# Substitutions in a minibinder against a CarboxypepD_reg-like protein

The target is a CarboxypepD_reg-like domain-containing protein from Flavobacteriaceae.

Target sequence: MKQILYIALFFISALSYAQSTGSINGNLLDFESNNQPLMFAKVSIKETGATVLSDEKGVFKFKNLNDGEYTLVSSFTGYNTKETKITVASNKIVTAKIVLEASTISLEDLVATMASADNSSSSTVNN

Starting binder: SNEEEAEEERLSKLQSLQELLVALKRFMKYLREHGDGGAAAEEVALVASKRAATRVEFRAVLNQ

A model of the two together, with the target as the first chain:
Amino acid sequence: MKQILYIALFFISALSYAQSTGSINGNLLDFESNNQPLMFAKVSIKETGATVLSDEKGVFKFKNLNDGEYTLVSSFTGYNTKETKITVASNKIVTAKIVLEASTISLEDLVATMASADNSSSSTVNN
Amino acid sequence: SNEEEAEEERLSKLQSLQELLVALKRFMKYLREHGDGGAAAEEVALVASKRAATRVEFRAVLNQ
Repeated sequence: MKQILYIALFFISALSYAQSTGSINGNLLDFESNNQPLMFAKVSIKETGATVLSDEKGVFKFKNLNDGEYTLVSSFTGYNTKETKITVASNKIVTAKIVLEASTISLEDLVATMASADNSSSSTVNN
Repeated sequence: SNEEEAEEERLSKLQSLQELLVALKRFMKYLREHGDGGAAAEEVALVASKRAATRVEFRAVLNQ
């Protein structure tokens, strides 16, 4: 009698975990270059912690997402971080187009960004 | 492991090179918009040369 109750509760729990999944496909674009693709921009899902980088075509993908609302956090050095709310539904691929804009930049900030990035790229070669 | 550390360094280098490429592109745009003709053209050419060299390095690291 009690064993049948535990088996029933197990099946109910298993059905809850067997829900179908959805996906997010998206493009990251650089407003400062007429919406050309932005490679190596970071996209994170706030709710799951999943993180990917956009590819050479600006494409990013998240798969195996449960139904729900998600917040994509998109960032790139020197650009304003952007939050985008996306609703995912079962067996659907939701598309997103995310355009990042540069932060307000003085010449000094731009020069500092180039100096910092150049040092990082050179230090490994010289060691 | 050493292989994982090497891959992390490669990805970090790619990210830094990409950041530099984007910053150089924006700097060239700034120089063209705020320059005064010939002097701006020389500065843009110097920055463009750095960008071209950086693109070669980026592609080399990408294809490792």

Every structure and every effect on binding described here is a computational prediction, not a measurement.

## The binder's first helix

Step 1. Imagine the starting binder with leucine in place of Gln18. How would its affinity compare?

Prediction: Far lower, so the starting design remains the current lead. Gln18 hydrogen-bonds to the backbone of target Met39 and rests against Met39, Phe40 and Phe76. Leucine's side chain cannot make that bond, which may be why the variant has no reliable bound pose.

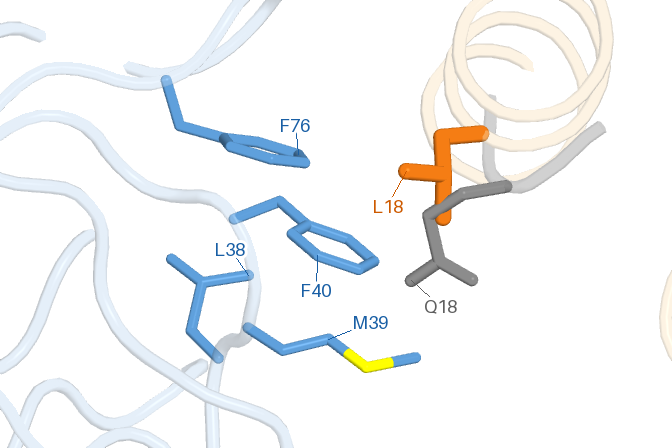
Leucine (orange) in place of Gln18 (gray), with target Met39, Phe40 and Phe76 (blue). Here and below, any dashes link polar atoms that lie close in one sampled model; the discussion ignores those that don't recur across predictions.

Step 2. Does tyrosine in place of Phe27 cost us any binding?

Prediction: No, binding holds, and the lead keeps phenylalanine. Either ring lies against target Leu107, Leu110 and Met114, so the added hydroxyl seems to offer little. Binder Leu20 loses touch with target Asp118 at no evident cost.

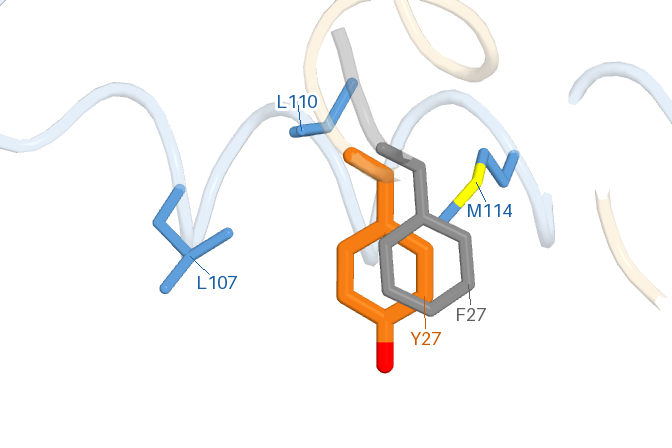
Tyrosine in place of Phe27, with target Leu107, Leu110 and Met114.

Step 3. Does asparagine in place of Ser16 favor or disfavor binding?

Prediction: It disfavors binding. Ser16 sits against target Ser120, and the variant cannot be placed on the target with confidence. The larger amide may fit poorly where two small side chains meet.

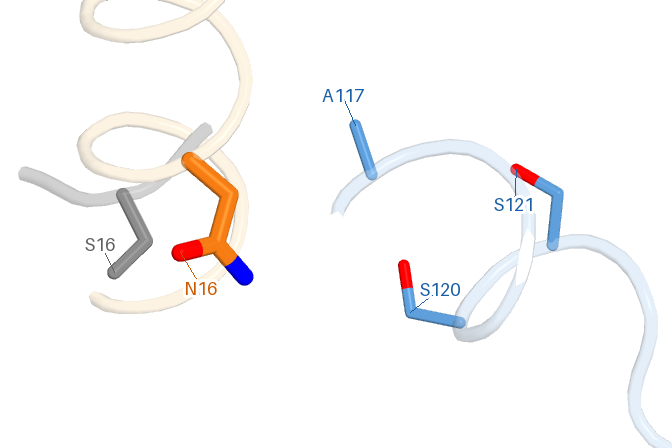
Asparagine in place of Ser16, with target Ala117, Ser120 and Ser121.

Step 4. With lysine in place of Arg26, how well does the design bind?

Prediction: Probably far less well. Arg26 lies against target Tyr79 and Leu110, while the lysine variant finds no dependable pose. The positive charge is preserved, which suggests that arginine's reach or its flat guanidinium group matters.

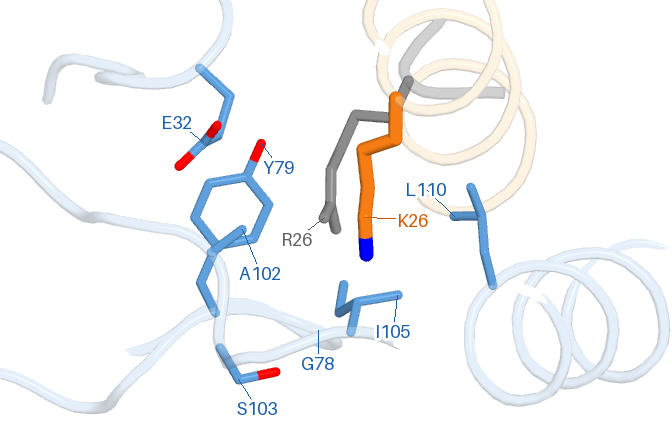
Lysine in place of Arg26, overlaid on the earlier pose, with target Tyr79 and Leu110.

Step 5. True or false: isoleucine in place of Lys13 weakens binding?

Prediction: True, by a wide margin. Lys13 only grazes target Ser121, yet the variant's position on the target becomes uncertain. So faint a contact does not explain the loss.

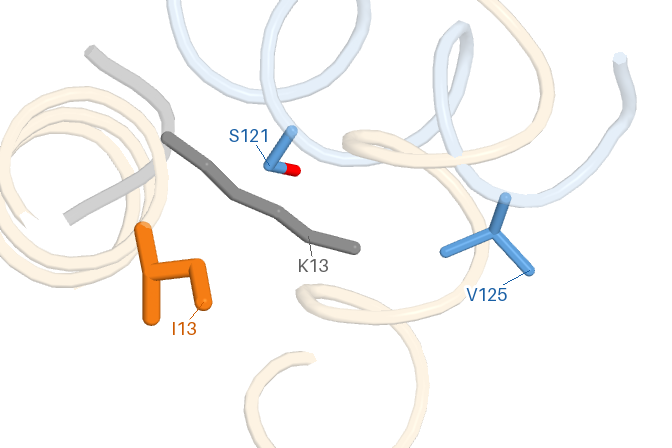
Isoleucine in place of Lys13, overlaid on the earlier pose, with target Ser121 and Val125.

Step 6. Could tryptophan in place of Arg26 boost affinity?

Prediction: No, it likely reduces binding sharply. No trustworthy arrangement replaces arginine's contacts with target Tyr79 and Leu110. A large, flat side chain without charge apparently cannot stand in for arginine, any more than lysine's charge alone can.

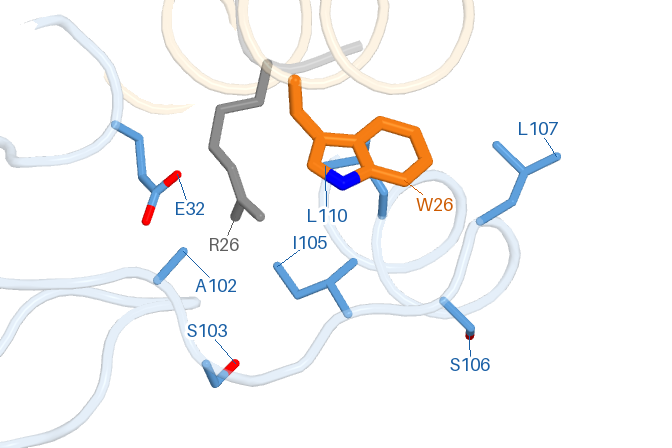
Tryptophan in place of Arg26, overlaid on the earlier pose, with target Ile105, Leu107 and Leu110.

## Polar contacts from both helices

Step 7. Imagine the current lead with isoleucine in place of Lys50, on the second helix. How would its affinity compare?

Prediction: Lower than the lead's. Lys50 forms a salt bridge with target Asp118, which an uncharged side chain cannot do. The variant has no convincing pose, plausibly because that pairing helps hold the binder against the target's helix.

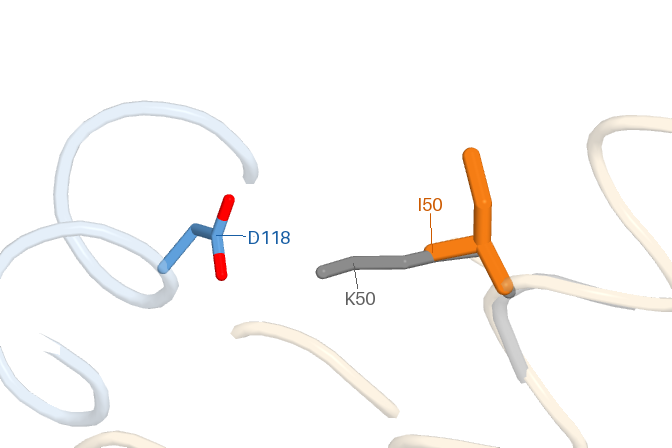
Isoleucine in place of Lys50, overlaid on the earlier pose, with target Asp118.

Step 8. Does threonine in place of Lys25, on the first helix, cost us anything?

Prediction: Yes, binding weakens. Lysine's hydrogen bond to target Gln36 gives way to a threonine contact with target Glu32, and the binder shifts. Its Arg26 gains a contact with target Gly78 and a hydrogen bond to Ser103, but its Leu14, Gln18 and Glu19 part from target Phe40, Met39 and Phe76, respectively. Those losses may outweigh the gains.

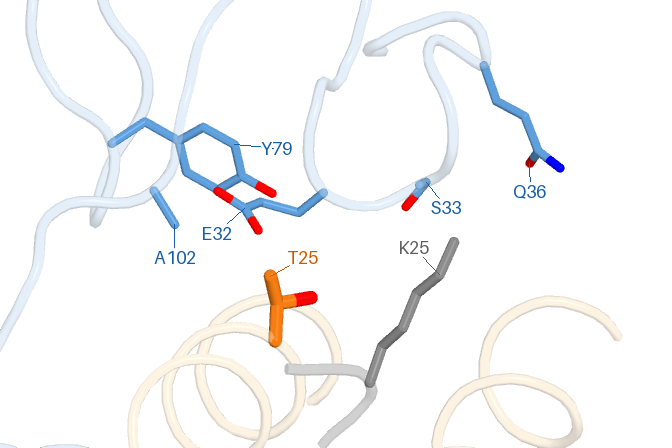
Threonine in place of Lys25, with target Glu32, Ser33 and Gln36.

## Along the target's helix

Step 9. Does isoleucine in place of Phe27 favor or disfavor binding?

Prediction: It favors binding, and the variant becomes the current lead. Isoleucine keeps the ring's contacts with target Leu110 and Met114 but gives up Leu107. Binder Lys25 gains a hydrogen bond to target Ser33, while binder Gln18 and Arg26 lose contact with target Phe40 and Tyr79, respectively. A compact aliphatic side chain may settle against this hydrophobic patch better than a ring does.

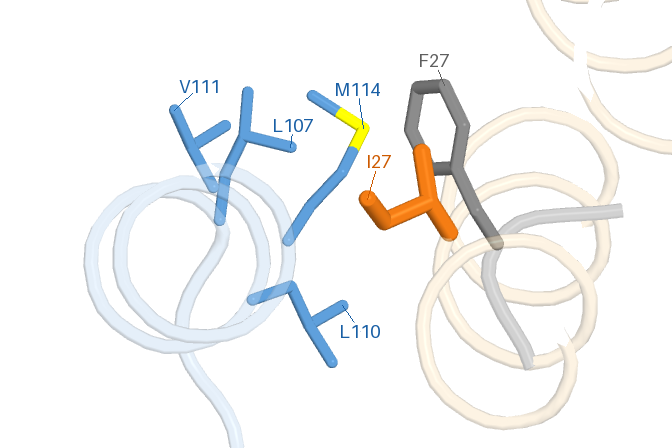
Isoleucine in place of Phe27, with target Leu107, Leu110, Val111 and Met114.

Step 10. With tryptophan in place of Tyr30, late in the first helix, how well does the design bind?

Prediction: Probably about as well as before, so tyrosine stays. Tryptophan retains the contact with target Leu107 and adds Leu110. Binder Ser16 picks up target Ser120 and Ser121, and binder Leu20 picks up target Ala117, while binder Arg26 leaves target Ile105. A broader footprint need not improve predicted binding.

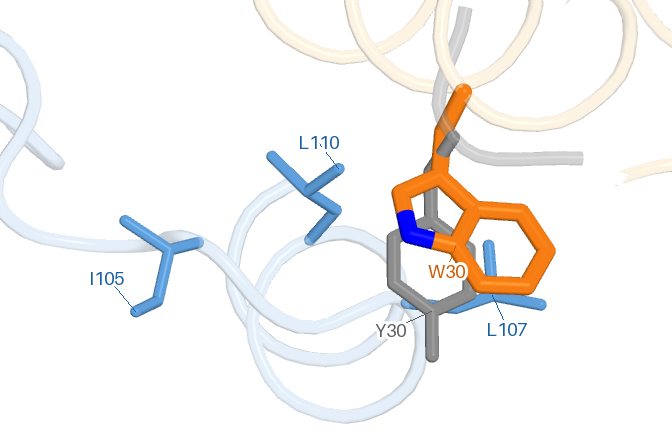
Tryptophan in place of Tyr30, with target Ile105, Leu107 and Leu110.

Step 11. True or false: aspartate in place of Glu57, on the second helix, weakens binding?

Prediction: True, the variant binds far less tightly. Glu57 merely brushes target Ser121, but shortening it by one methylene, with its charge intact, leaves no reliable pose. The contacts do not account for this sensitivity.

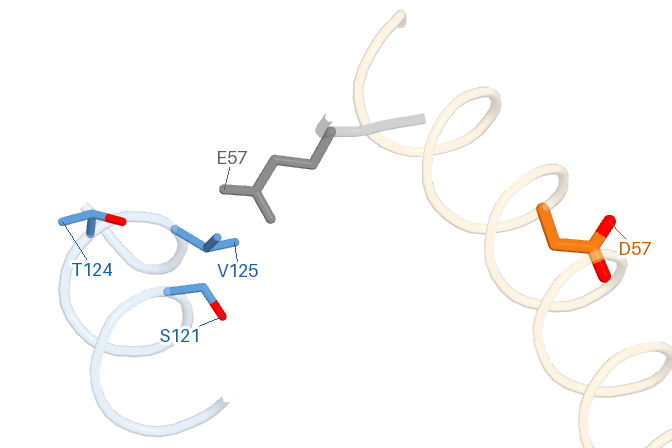
Aspartate in place of Glu57, overlaid on the earlier pose, with target Ser121, Thr124 and Val125.

## Around target Met39 and Phe40

Step 12. Could serine in place of Gln18 boost affinity?

Prediction: Yes, it likely does, and Ser18 joins Ile27 in the current lead. Before this substitution, Gln18 touches target Met39 and Phe76 without the hydrogen bond seen in the starting design. Serine makes that bond to the Met39 backbone and nestles against Phe40 and Phe76, while binder Leu62 gains contacts with target Phe40 and Glu56. Together with the leucine result, this suggests a site that suits a hydrogen-bonding side chain, especially a small one.

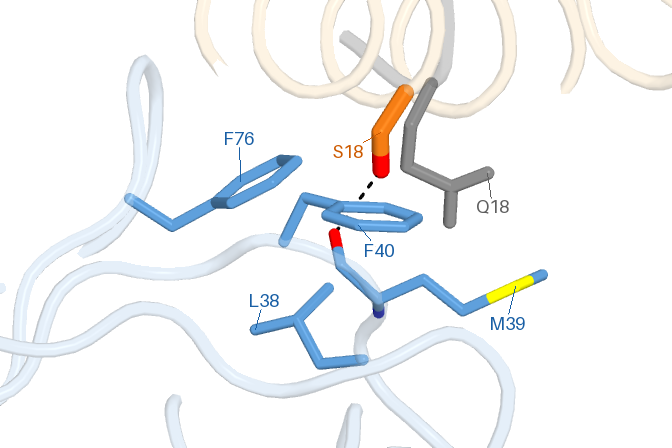
Serine in place of Gln18, with target Met39, Phe40 and Phe76.

## The target's helix and neighboring loops

Step 13. Imagine the current lead with tyrosine in place of Leu24, on the first helix. How would its affinity compare?

Prediction: Roughly unchanged, and leucine is retained. Both side chains lean on target Met114. There appears to be room for a ring, but it finds no additional partner.

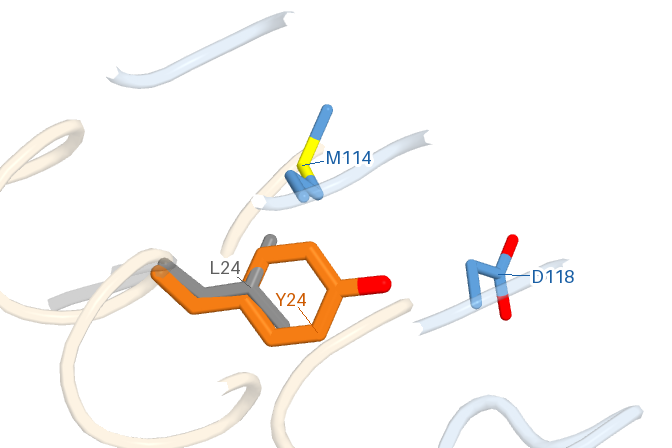
Tyrosine in place of Leu24, with target Met114 and Asp118.

Step 14. Does arginine in place of Tyr30 cost us any binding?

Prediction: No, binding holds, and the lead is unchanged. Tyrosine's contact with target Leu107 is exchanged for one with Leu110 and a hydrogen bond to the backbone of target Ile105. The position seems to accept quite different large side chains.

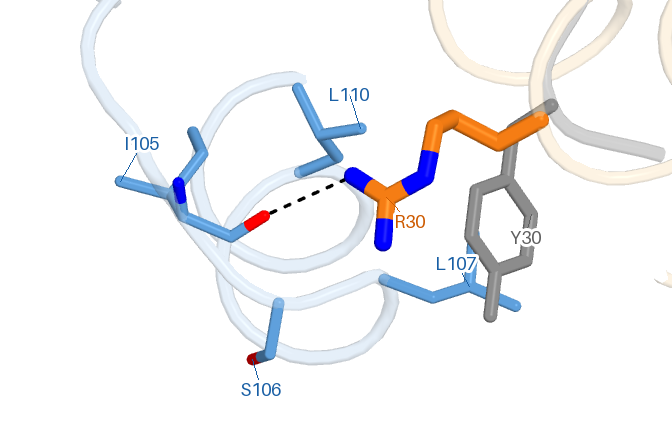
Arginine in place of Tyr30, with target Ile105, Leu107 and Leu110.

Step 15. Does arginine in place of Lys25 favor or disfavor binding?

Prediction: It does neither, so lysine stays. Arginine preserves the contact with target Ser33 and adds a salt bridge to target Asp30, while binder Ser16 gains target Ser120 and Ser121. The bridge may bring little because pairing two charges costs them some of their surrounding water.

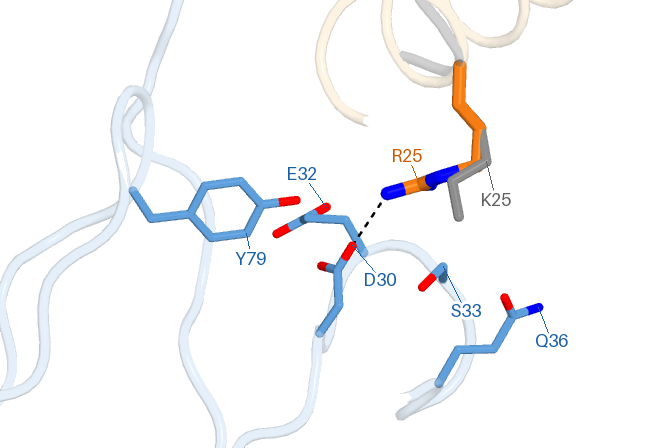
Arginine in place of Lys25, with target Asp30, Ser33 and Gln36.

Step 16. With methionine in place of Leu20, on the first helix, how well does the design bind?

Prediction: Probably about as well, and the substitution is not carried forward. Both residues meet target Met114, Ala117 and Asp118, as might be expected of hydrophobic side chains of similar size.

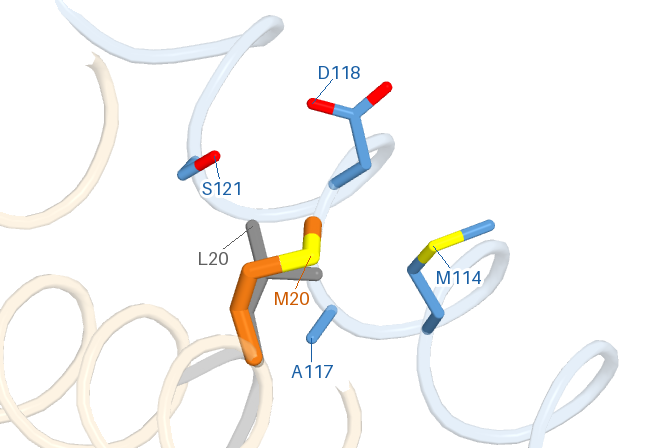
Methionine in place of Leu20, with target Met114, Ala117 and Asp118.

Step 17. True or false: serine in place of Arg26 weakens binding?

Prediction: True, and severely. In the current lead, Arg26 spans target Tyr79 and Leu110, whereas the serine variant has no well-defined pose. Like lysine and tryptophan, serine lacks the combination of length, charge and a flat tip that this site seems to need.

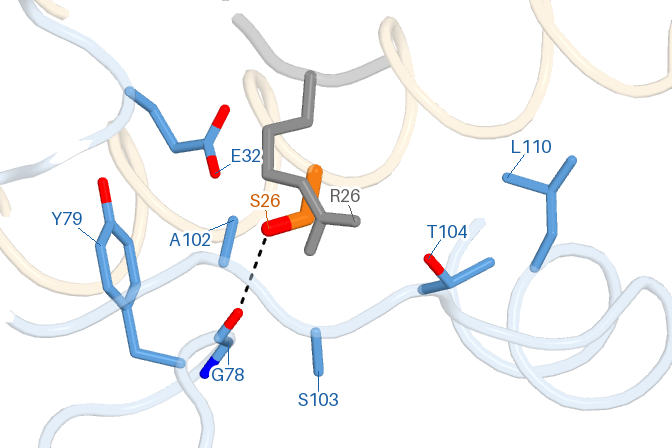
Serine in place of Arg26, overlaid on the earlier pose, with target Tyr79 and Leu110.

Step 18. Could leucine in place of Glu57 boost affinity?

Prediction: No, it likely reduces binding greatly. Where glutamate skims target Ser121, leucine has no consistent partner. Binder Lys29 gains a hydrogen bond to the backbone of target Glu32, but binder Lys50 loses its salt bridge to target Asp118. Since aspartate also fares badly, glutamate's length and charge may both support the interface indirectly.

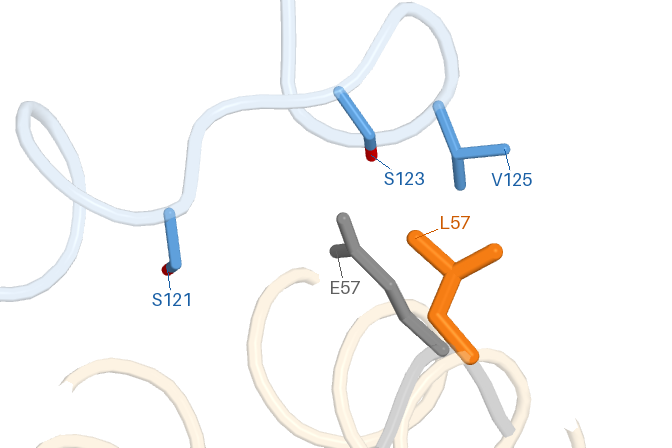
Leucine in place of Glu57, with target Ser121, Ser123 and Val125.

Step 19. Imagine the current lead with valine in place of Ile27. How would its affinity compare?

Prediction: Comparable, and isoleucine stays. Valine maintains the contacts with target Leu110 and Met114, supporting the idea that a compact, branched side chain is enough here.

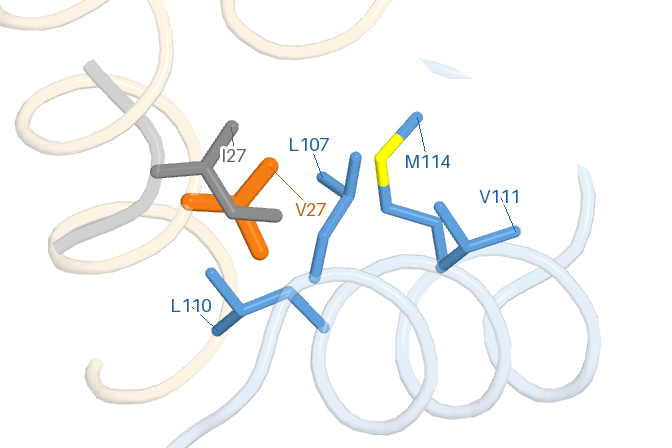
Valine in place of Ile27, with target Leu110 and Met114.

## The whole interface

The best design carries serine in place of Gln18 and isoleucine in place of Phe27, and it is predicted to bind far better than the starting binder.

Final binder: SNEEEAEEERLSKLQSLSELLVALKRIMKYLREHGDGGAAAEEVALVASKRAATRVEFRAVLNQ

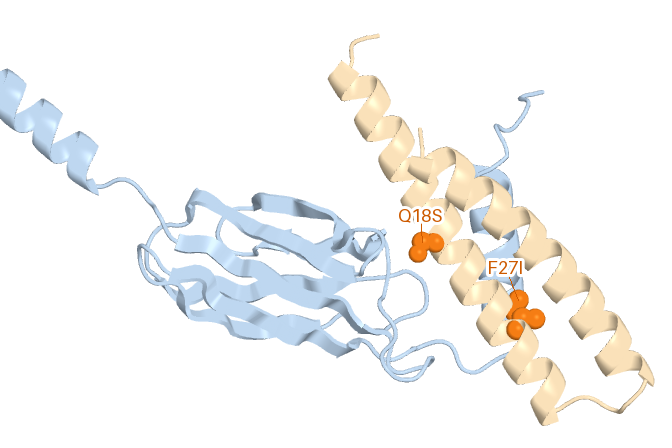
The final complex, with the target pale blue, the binder pale orange and binder Ser18 and Ile27 as orange spheres.

The predictions favor a binder that covers two hydrophobic areas. Around target Met39, Phe40, Phe76 and Tyr79, binder Leu14, Val22, Phe58 and Leu62 supply nonpolar packing, while the small Ser18 hydrogen-bonds to the target's Met39 backbone and binder Glu19 to target Thr77. Binder positions 20, 23, 24 and 27 surround Met114 on the target's helix, with isoleucine or valine preferred to a ring at 27. Positions 20, 24 and 30 tolerate the alternatives tried.

The predictions also favor keeping the binder's Arg26 between the two areas, its Lys50 opposite target Asp118, a long basic side chain at 25 and a small serine at 16. They argue against leucine at 18, and against treating binder Lys13 or Glu57 as free to change simply because they make so little contact with the target.